# Fitting a nanobody to a helical site of mixed chemistry

A surface that mixes hydrocarbon with charge poses a double problem. Covering nonpolar side chains is usually favorable, but covering a charged group strips away water that the binder must somehow replace. The target here, a PH domain-containing protein, presented such a site: a mostly helical face with isoleucines and a cysteine among lysines and acidic residues. Every structure and binding outcome described here was predicted by computation, and none was measured.

Target sequence: MSLDVYIKSKKKEEDREWVANITHNMNKMAQRIFVSENKETLYDYVWRPEELGREIDTDEMKNVLTKGICIMISKRKSLLKYEPENGWGSYDSFLKFLIKYKEACEDHPGYIIEASR

Starting nanobody (VHH) sequence: QWQLVESGGGLVQAGGSLRLSCTASGFTDRPPEEGWYRQTAGNEREWVAFIENDWTKKYADSVEGRFTISRDNAKNTVYLQMNSLKPEDTAVYYCAALVNNRRSLMAYYYWGQGTPVTVSS

Co-folded model of the target and the binder:
């Protein structure tokens, strides 16, 4: 079971672009990373953007992912404890996913985020 | 080979200022995105500030309004201007470079060796 993330243009609603995939086994690690003043986590934005009570665009997601990446880098030692025991997912694969997602947001400003679980 | 060298740390009185420098070398394409982190004994590193390739700047809540990150591309140097320093800012400060490399599953960031900052009351 895994998450697919897409971005889509507001002008071409049916035209969405696949960005990346990540295992749900990273959920616990993502929940440890607080990215907003409202105590929202990286998990809330990446897995559940539709549940935030507002539409998330690529400009906001880029900022969230940047903070998340910075926290990942600073907290590597403590976050390694949340690596899946079964080997499906890792700190390194999650960091790579976040960087890829951030790059897609940088390249497509003003797009809408869609998460598919 | 990437190399990051920090400088500018030292001892300063509360309310004072310091400017840290991080000079990067060994890159071949574009400058990396860089950030500042700090660490106190017995604790994990704490993110402080980050500057993106488009010059967008981000700060941790604890330093926003007091610290300013900046970049001089001609010198391949990122600066952290630290004003209104408090004793709780005492730490070893590290720069880290975030590298966009799709060919590797490892090492999307590199650390400098650190520069100590002490803020006395």
């Amino acid at each position: 079971m895994s998450l697919d993330v897409y971005i889509k243009s507001k002008k071409k609603e049916e035209d969405r672009e696949w960005v990346a995939n990540i295992t749900h086994n990273m959920n616990k690690m993502a929940q440890r990373i607080f990215v907003s003043e409202n105590k929202e986590t990286l998990y809330d934005y990446v897995w559940r953007p539709e549940e935030l009570g507002r539409e998330i665009d690529t400009d906001e997601m880029k900022n969230v992912l940047t903070k998340g990446i910075c926290i990942m880098i600073s907290k590597r030692k403590s976050l390694l404890k949340y690596e899946p025991e079964n080997g499906w997912g890792s700190y390194d694969s999650f960091l790579k996913f976040l960087i890829k997602y951030k790059e897609a947001c940088e390249d497509h400003p003003g797009y809408i985020i869609e998460a598919s679980r | 080979q990437w190399q990051l060298v920090e400088s500018g740390g030292g001892l300063v009185q509360a309310g004072g200022s310091l400017r840290l420098s991080c000079t990067a070398s060994g890159f071949t394409d574009r400058p990396p995105e860089e950030g500042w982190y700090r660490q106190t004994a017995g604790n994990e590193r704490e993110w402080v500030a980050f500057i993106e390739n488009d010059w967008t700047k981000k700060y941790a809540d604890s330093v926003e309004g007091r610290f300013t990150i900046s970049r001089d591309n001609a010198k391949n140097t990122v600066y952290l201007q630290m004003n209104s320093l408090k004793p709780e800012d005492t730490a070893v400060y590290y720069c880290a470079a975030l590298v966009n490399n799709r060919r590797s599953l490892m090492a999307y960031y590199y650390w400098g060796q650190g520069t100590p900052v002490t803020v006395s009351s």

Residues are numbered sequentially along each chain, not by an antibody scheme. Each round changed the binder and compared it with the baseline, the best design up to that point.

## The CDR loops and the helical face

Round 1 combined D54E and K58E in CDR2 with R102Y in CDR3, and the predicted consequence was greatly weakened binding. Originally, D54 formed a salt bridge with target K62, K58 hydrogen-bonded to target N63, and R102 paired with target E103. The variant could not be placed reliably on the target, so no single change could be blamed. The starting design remained the baseline.

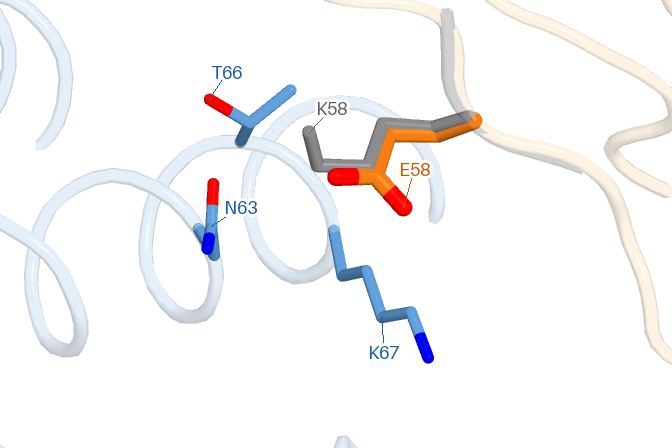
K58E near target N63, T66 and K67, with the variant laid onto the earlier pose, the old side chain gray, the new one orange and target residues blue. Here and below, any dashes link polar atoms that lie close in one sampled model; some don't hold up in repeat predictions, and the text doesn't count them.

Round 2 tried E33L in CDR1, and the computed call was better. The glutamate had paired with target K102 but also lay near the like charge of target E106. Leucine instead rested against target T66 and C70, probably trading conflicted electrostatics for nonpolar contact. Elsewhere, the binder gained hydrogen bonds to target K62 and K96 and lost the one to target N63. E33L was carried forward.

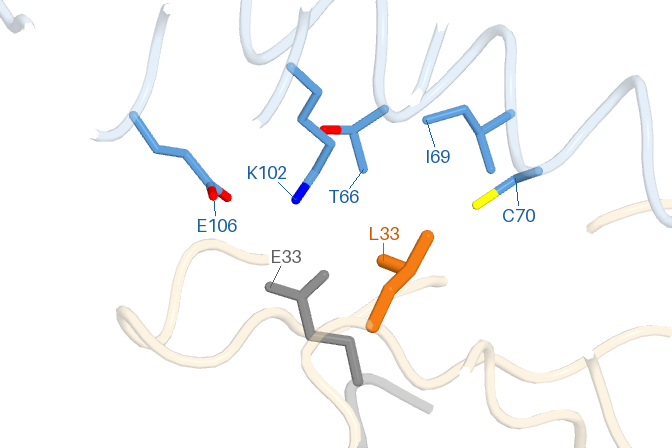
E33L with target T66, C70, K102 and E106.

In round 3, with K58Y, L98I and N100L, the binder's engagement was expected to be greatly enhanced. Y58 extended its reach from target N63 to T66 and K67, while residue 98 switched from target I99 to I73. N100 had hydrogen-bonded to target K96 and E103, whereas L100 nestled against target I69, I99 and K102. Binder framework residue Y37 also gained a hydrogen bond to the backbone of target C70. Better coverage of the isoleucines was a plausible explanation, though the contributions could not be separated. All three changes entered the baseline.

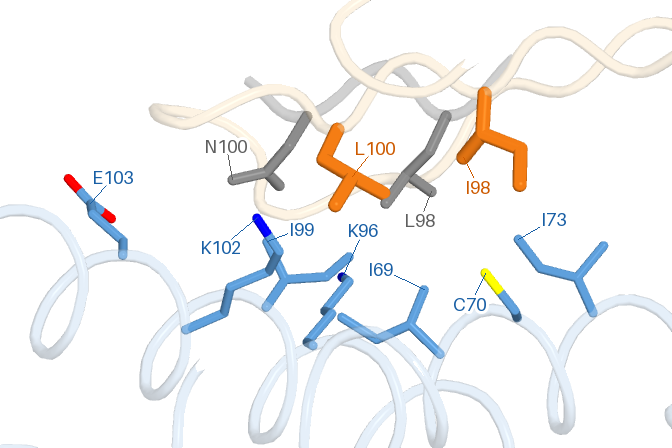
N100L and L98I with target I69, I73, I99 and K102.

## Along CDR2 and CDR3

In the round 4 models, the Y59W variant bound about as favorably as the baseline. Both rings only grazed target K67, so the larger one apparently found nothing more to cover. Y59 was retained.

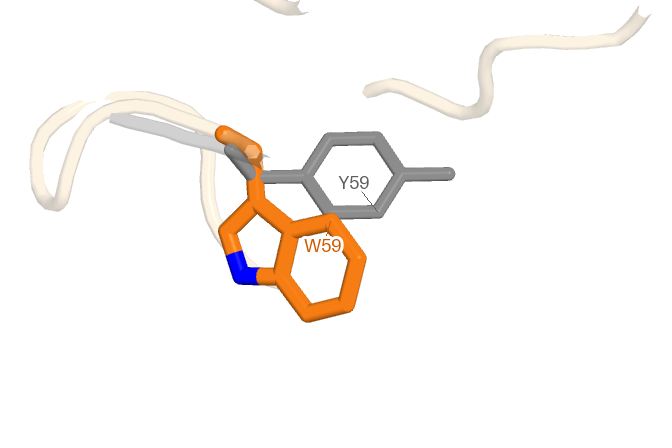
Y59W, with no target residue close enough to draw.

Round 5 made N101I in CDR3, and the predicted consequence was weakened binding. Asparagine had only brushed target I99, and isoleucine made similarly marginal contact with target E103. These contacts did not explain the loss, and N101 stayed.

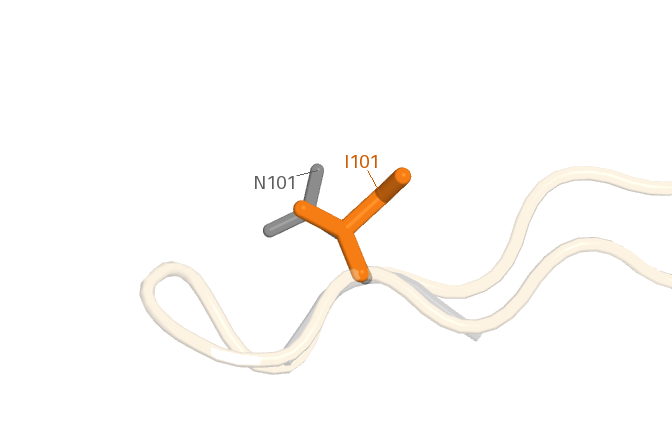
N101I, with no target residue near enough to show.

Round 6 tested Y59L, and the computed call was no real difference. Leucine gave up the tyrosine's glancing contact with target K67 and found no steady partner, suggesting that this side chain contributed little. The baseline stood.

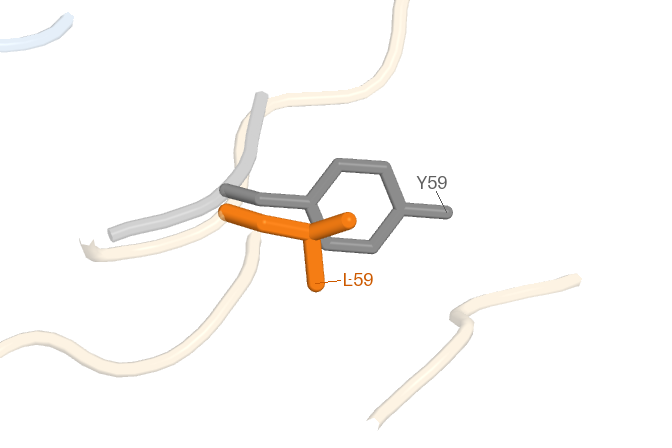
Y59L, with no target residue within drawing range.

With L100F in round 7, engagement was expected to be impaired. Phenylalanine kept the leucine's contacts with target I69 and I99 but lost target K102. A flat, rigid ring may have fitted this spot less well than a branched chain, even though both are hydrophobic. L100 was kept.

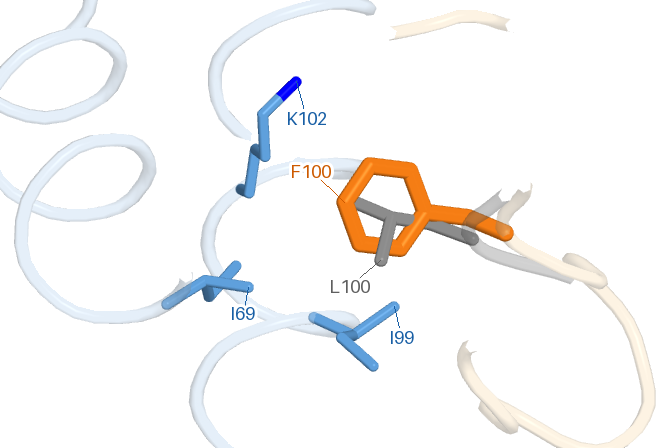
L100F with target I69, I99 and K102.

In the round 8 models, the CDR3 variant L105K bound about as well as the baseline. Leucine had lain against target K96 and K100. Lysine kept both, reached target I99 and formed a salt bridge with target E103. Desolvation and the neighboring positive charges may have offset that bridge. The change was not adopted.

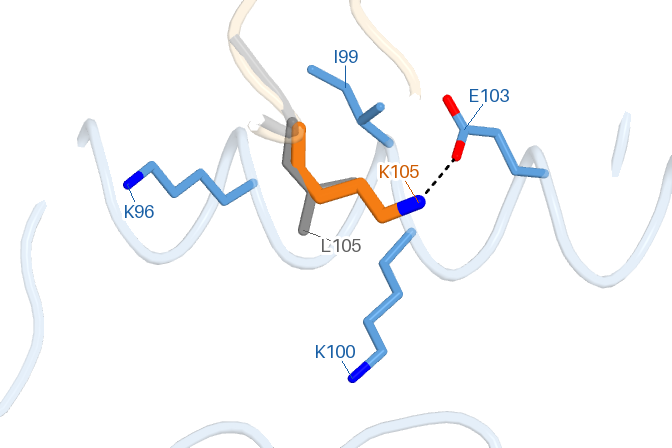
L105K with target K96, I99, K100 and E103.

Round 9 introduced D54S, and the predicted consequence was preserved binding. Serine lost the aspartate's salt bridge to target K62 and made no lasting contact in its place. The bridge therefore seemed dispensable, as ion pairs competing with water often are. D54 stayed in the baseline.

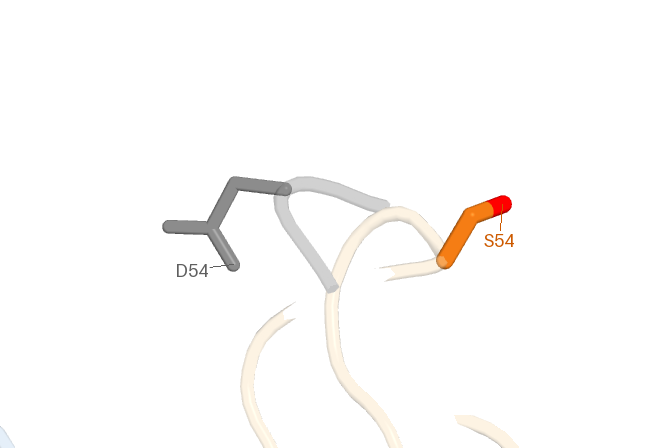
D54S, with the old binder laid onto the new pose and no target residue close enough to draw.

For L105N in round 10, the computed call was no real difference. Asparagine contacted target K96 and K100, as leucine had, and added target I99. Binder M106 gained contact with target K96, while binder E44 lost its packing against target S78. Position 105 apparently did not need a hydrophobic residue, but the baseline was unchanged.

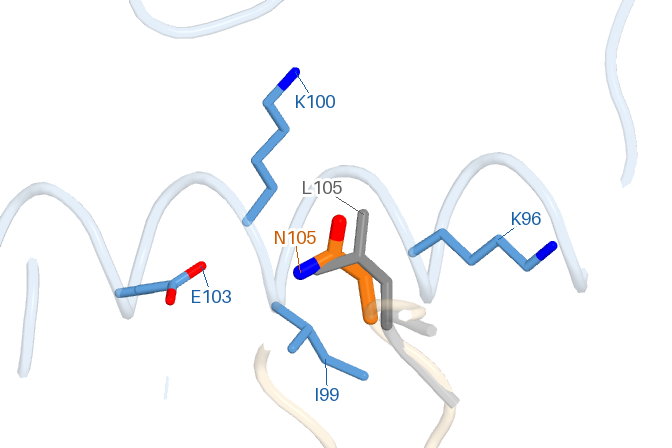
L105N with target K96, I99, K100 and E103.

With E52D in round 11, engagement was expected to be preserved. The CDR2 glutamate had bridged to target K62 and K102. The shorter aspartate kept only the bridge to target K102 and remained near the like charge of target E106. Pairing with target K62 again looked optional. E52 was retained.

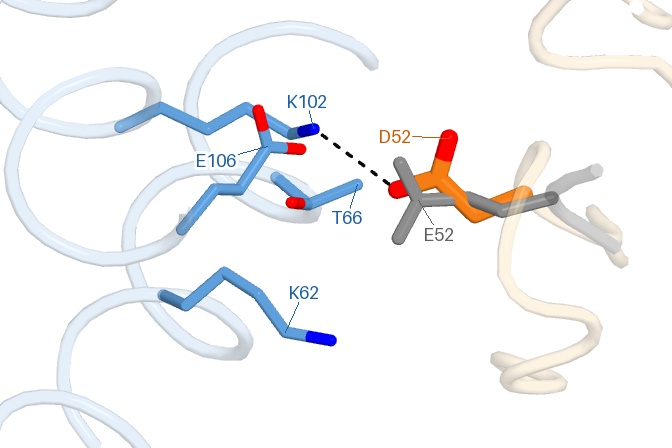
E52D with target K62, T66, K102 and E106.

In the round 12 models, the Y58L variant bound less favorably than the baseline. Leucine touched target N63, T66 and K67, just as tyrosine had. Binder E52 and D54 both lost their bridges to target K62, but each bridge had already been lost separately without evident cost, so the contacts gave no firm explanation. The change was dropped.

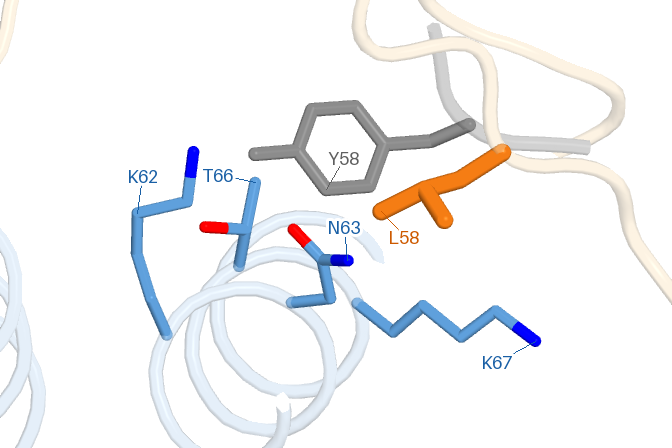
Y58L with target K62, N63, T66 and K67.

Round 13 made L105H, and the predicted consequence was preserved binding. Histidine kept the contacts with target K96 and K100, added target I99 and hydrogen-bonded to target E103. Binder Y58 also gained a hydrogen bond to target K62. These polar contacts may simply have replaced bonds to water. L105 stayed.

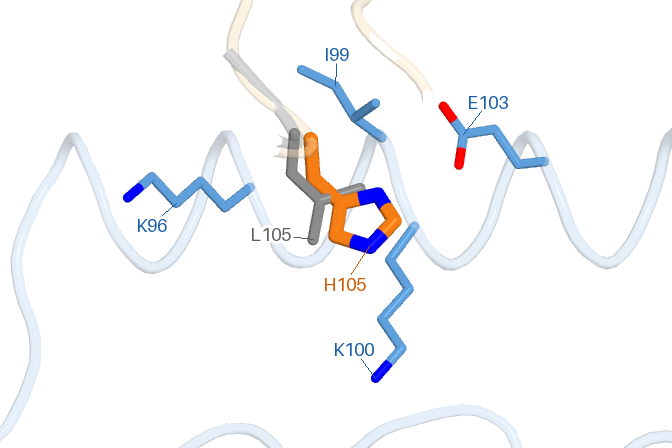
L105H with target K96, I99, K100 and E103.

## The target's isoleucines and their charged neighbors

Round 14 combined Y58D, I98L and N101L, and the computed call was far worse. D58 replaced the tyrosine's broad packing with a salt bridge to target K67, residue 98 moved from target I73 back to I99, and L101 lost the faint contact with target I99. The binder framework loosened too: Y37 and E44 lost hydrogen bonds to the backbone of target C70 and K77, and W47 left target I71. The damage could not be assigned to one change, and none was kept.

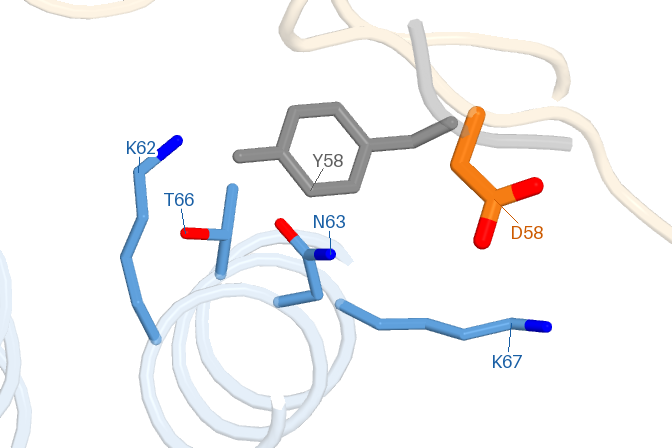
Y58D with target K62, N63, T66 and K67.

With R102Y alone in round 15, engagement was expected to be preserved. Arginine had formed salt bridges with target E103, E106 and D107. Tyrosine instead lay against target I99 and E103 and hydrogen-bonded to target K102 and E106, apparently an even exchange. This suggested that R102Y alone did not account for round 1, although the baseline had changed since then. R102 was retained.

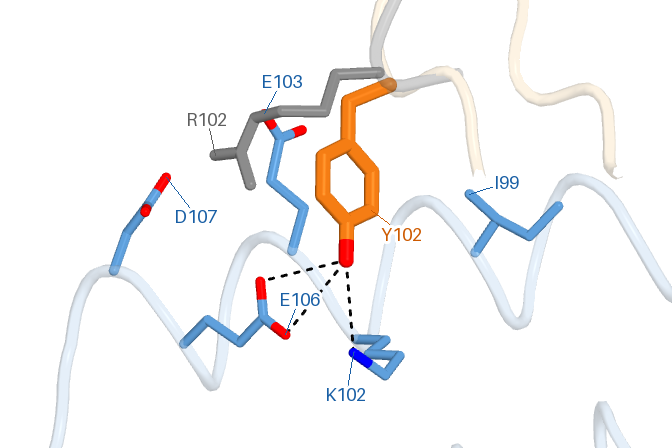
R102Y with target I99, K102, E103, E106 and D107.

In the round 16 models, the variant carrying E52F, Y59N and I98M bound far less favorably than the baseline. No trustworthy pose emerged, so its contacts were unknown. Phenylalanine could not reproduce the glutamate's bridges to target K62 and K102, and methionine replaced the branched side chain that had met target I73. Either seemed a likelier cause than the change at tolerant position 59, but neither was isolated. The baseline stood.

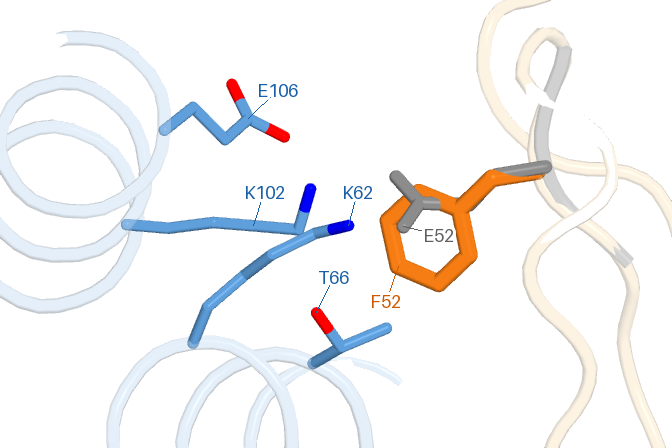
E52F, with the variant laid onto the earlier pose, near target K62, T66, K102 and E106.

Round 17 brought Y58H, I98A and Y109L together, and the predicted consequence was greatly weakened binding. Of the tyrosine's partners, H58 kept only target N63. A98 no longer reached target I73, although residue 109 still did, and binder W111 lost that contact as well. Uncovering target I73 plausibly contributed, but the changes were not tested separately. All were discarded.

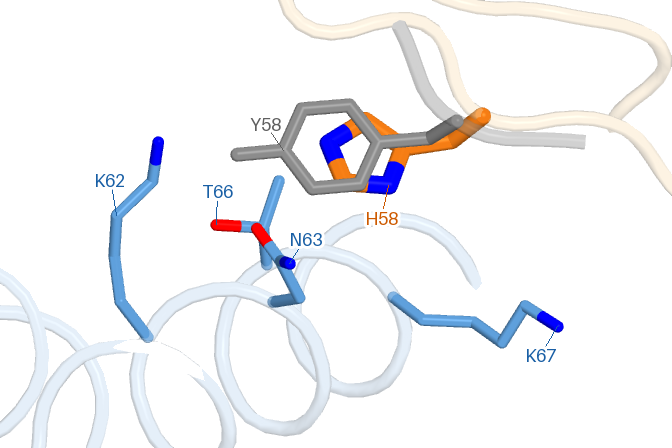
Y58H with target K62, N63, T66 and K67.

Round 18 tried Y58A, and the computed call was better. Alanine gave up target N63 and T66 and touched only target K67, while binder F50 gained contact with target T66 and K67. Removing bulk may have let that phenylalanine settle against the helix, which the larger leucine had not allowed. The salt bridges to target K62 disappeared, as they had with Y58L, so their loss alone could not explain round 12. Y58A was carried forward.

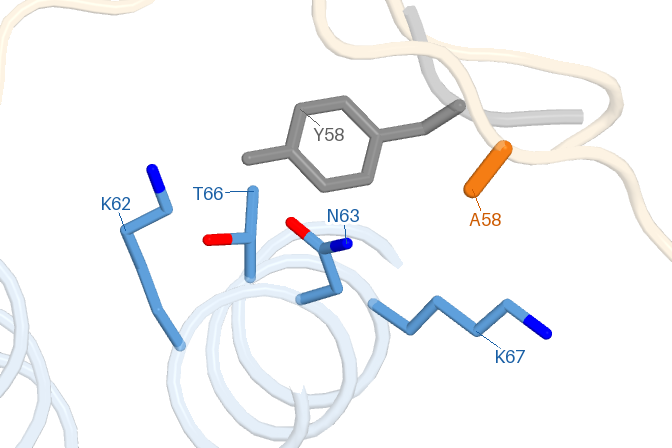
Y58A with target K62, N63, T66 and K67.

## The whole interface

The best design carried E33L, K58A, L98I and N100L, and was predicted to bind far better than the starting nanobody.

Final sequence: QWQLVESGGGLVQAGGSLRLSCTASGFTDRPPLEGWYRQTAGNEREWVAFIENDWTKAYADSVEGRFTISRDNAKNTVYLQMNSLKPEDTAVYYCAAIVLNRRSLMAYYYWGQGTPVTVSS

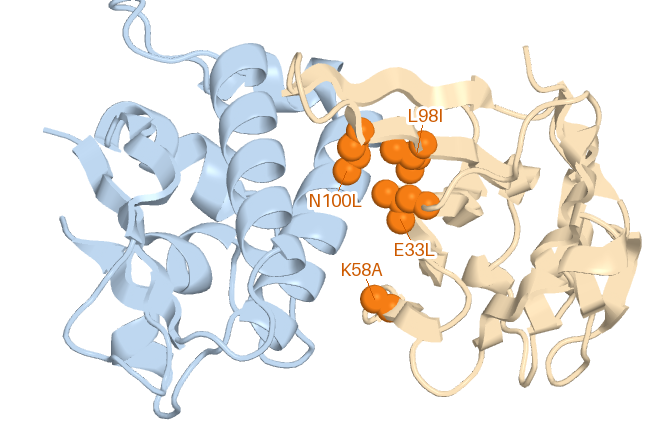
The final complex, with the target pale blue, the binder pale orange and side chains that differ from the start as orange spheres.

The predictions favored well-fitted nonpolar side chains across the target's helices: leucine at binder position 33 by target T66, leucine at 100 against target I69, I99 and K102, and isoleucine at 98 on target I73, although position 98 was only changed alongside others. At 58 they favored a small alanine, with binder F50 covering target T66, K67 and C70. Binder Y37, E44, W47, Y109 and W111 supplied much of the remaining modelled contact, but were never tested individually.

Charged contacts were more negotiable. Either acid served at binder position 52, opposite target K102, and positions 54, 59, 102 and 105 tolerated the single changes tried, with no predicted gain from extra polar bonds. The predictions argued against glutamate at 33, leucine at 58, phenylalanine at 100, isoleucine at 101, and combined changes that pulled the binder away from target I73.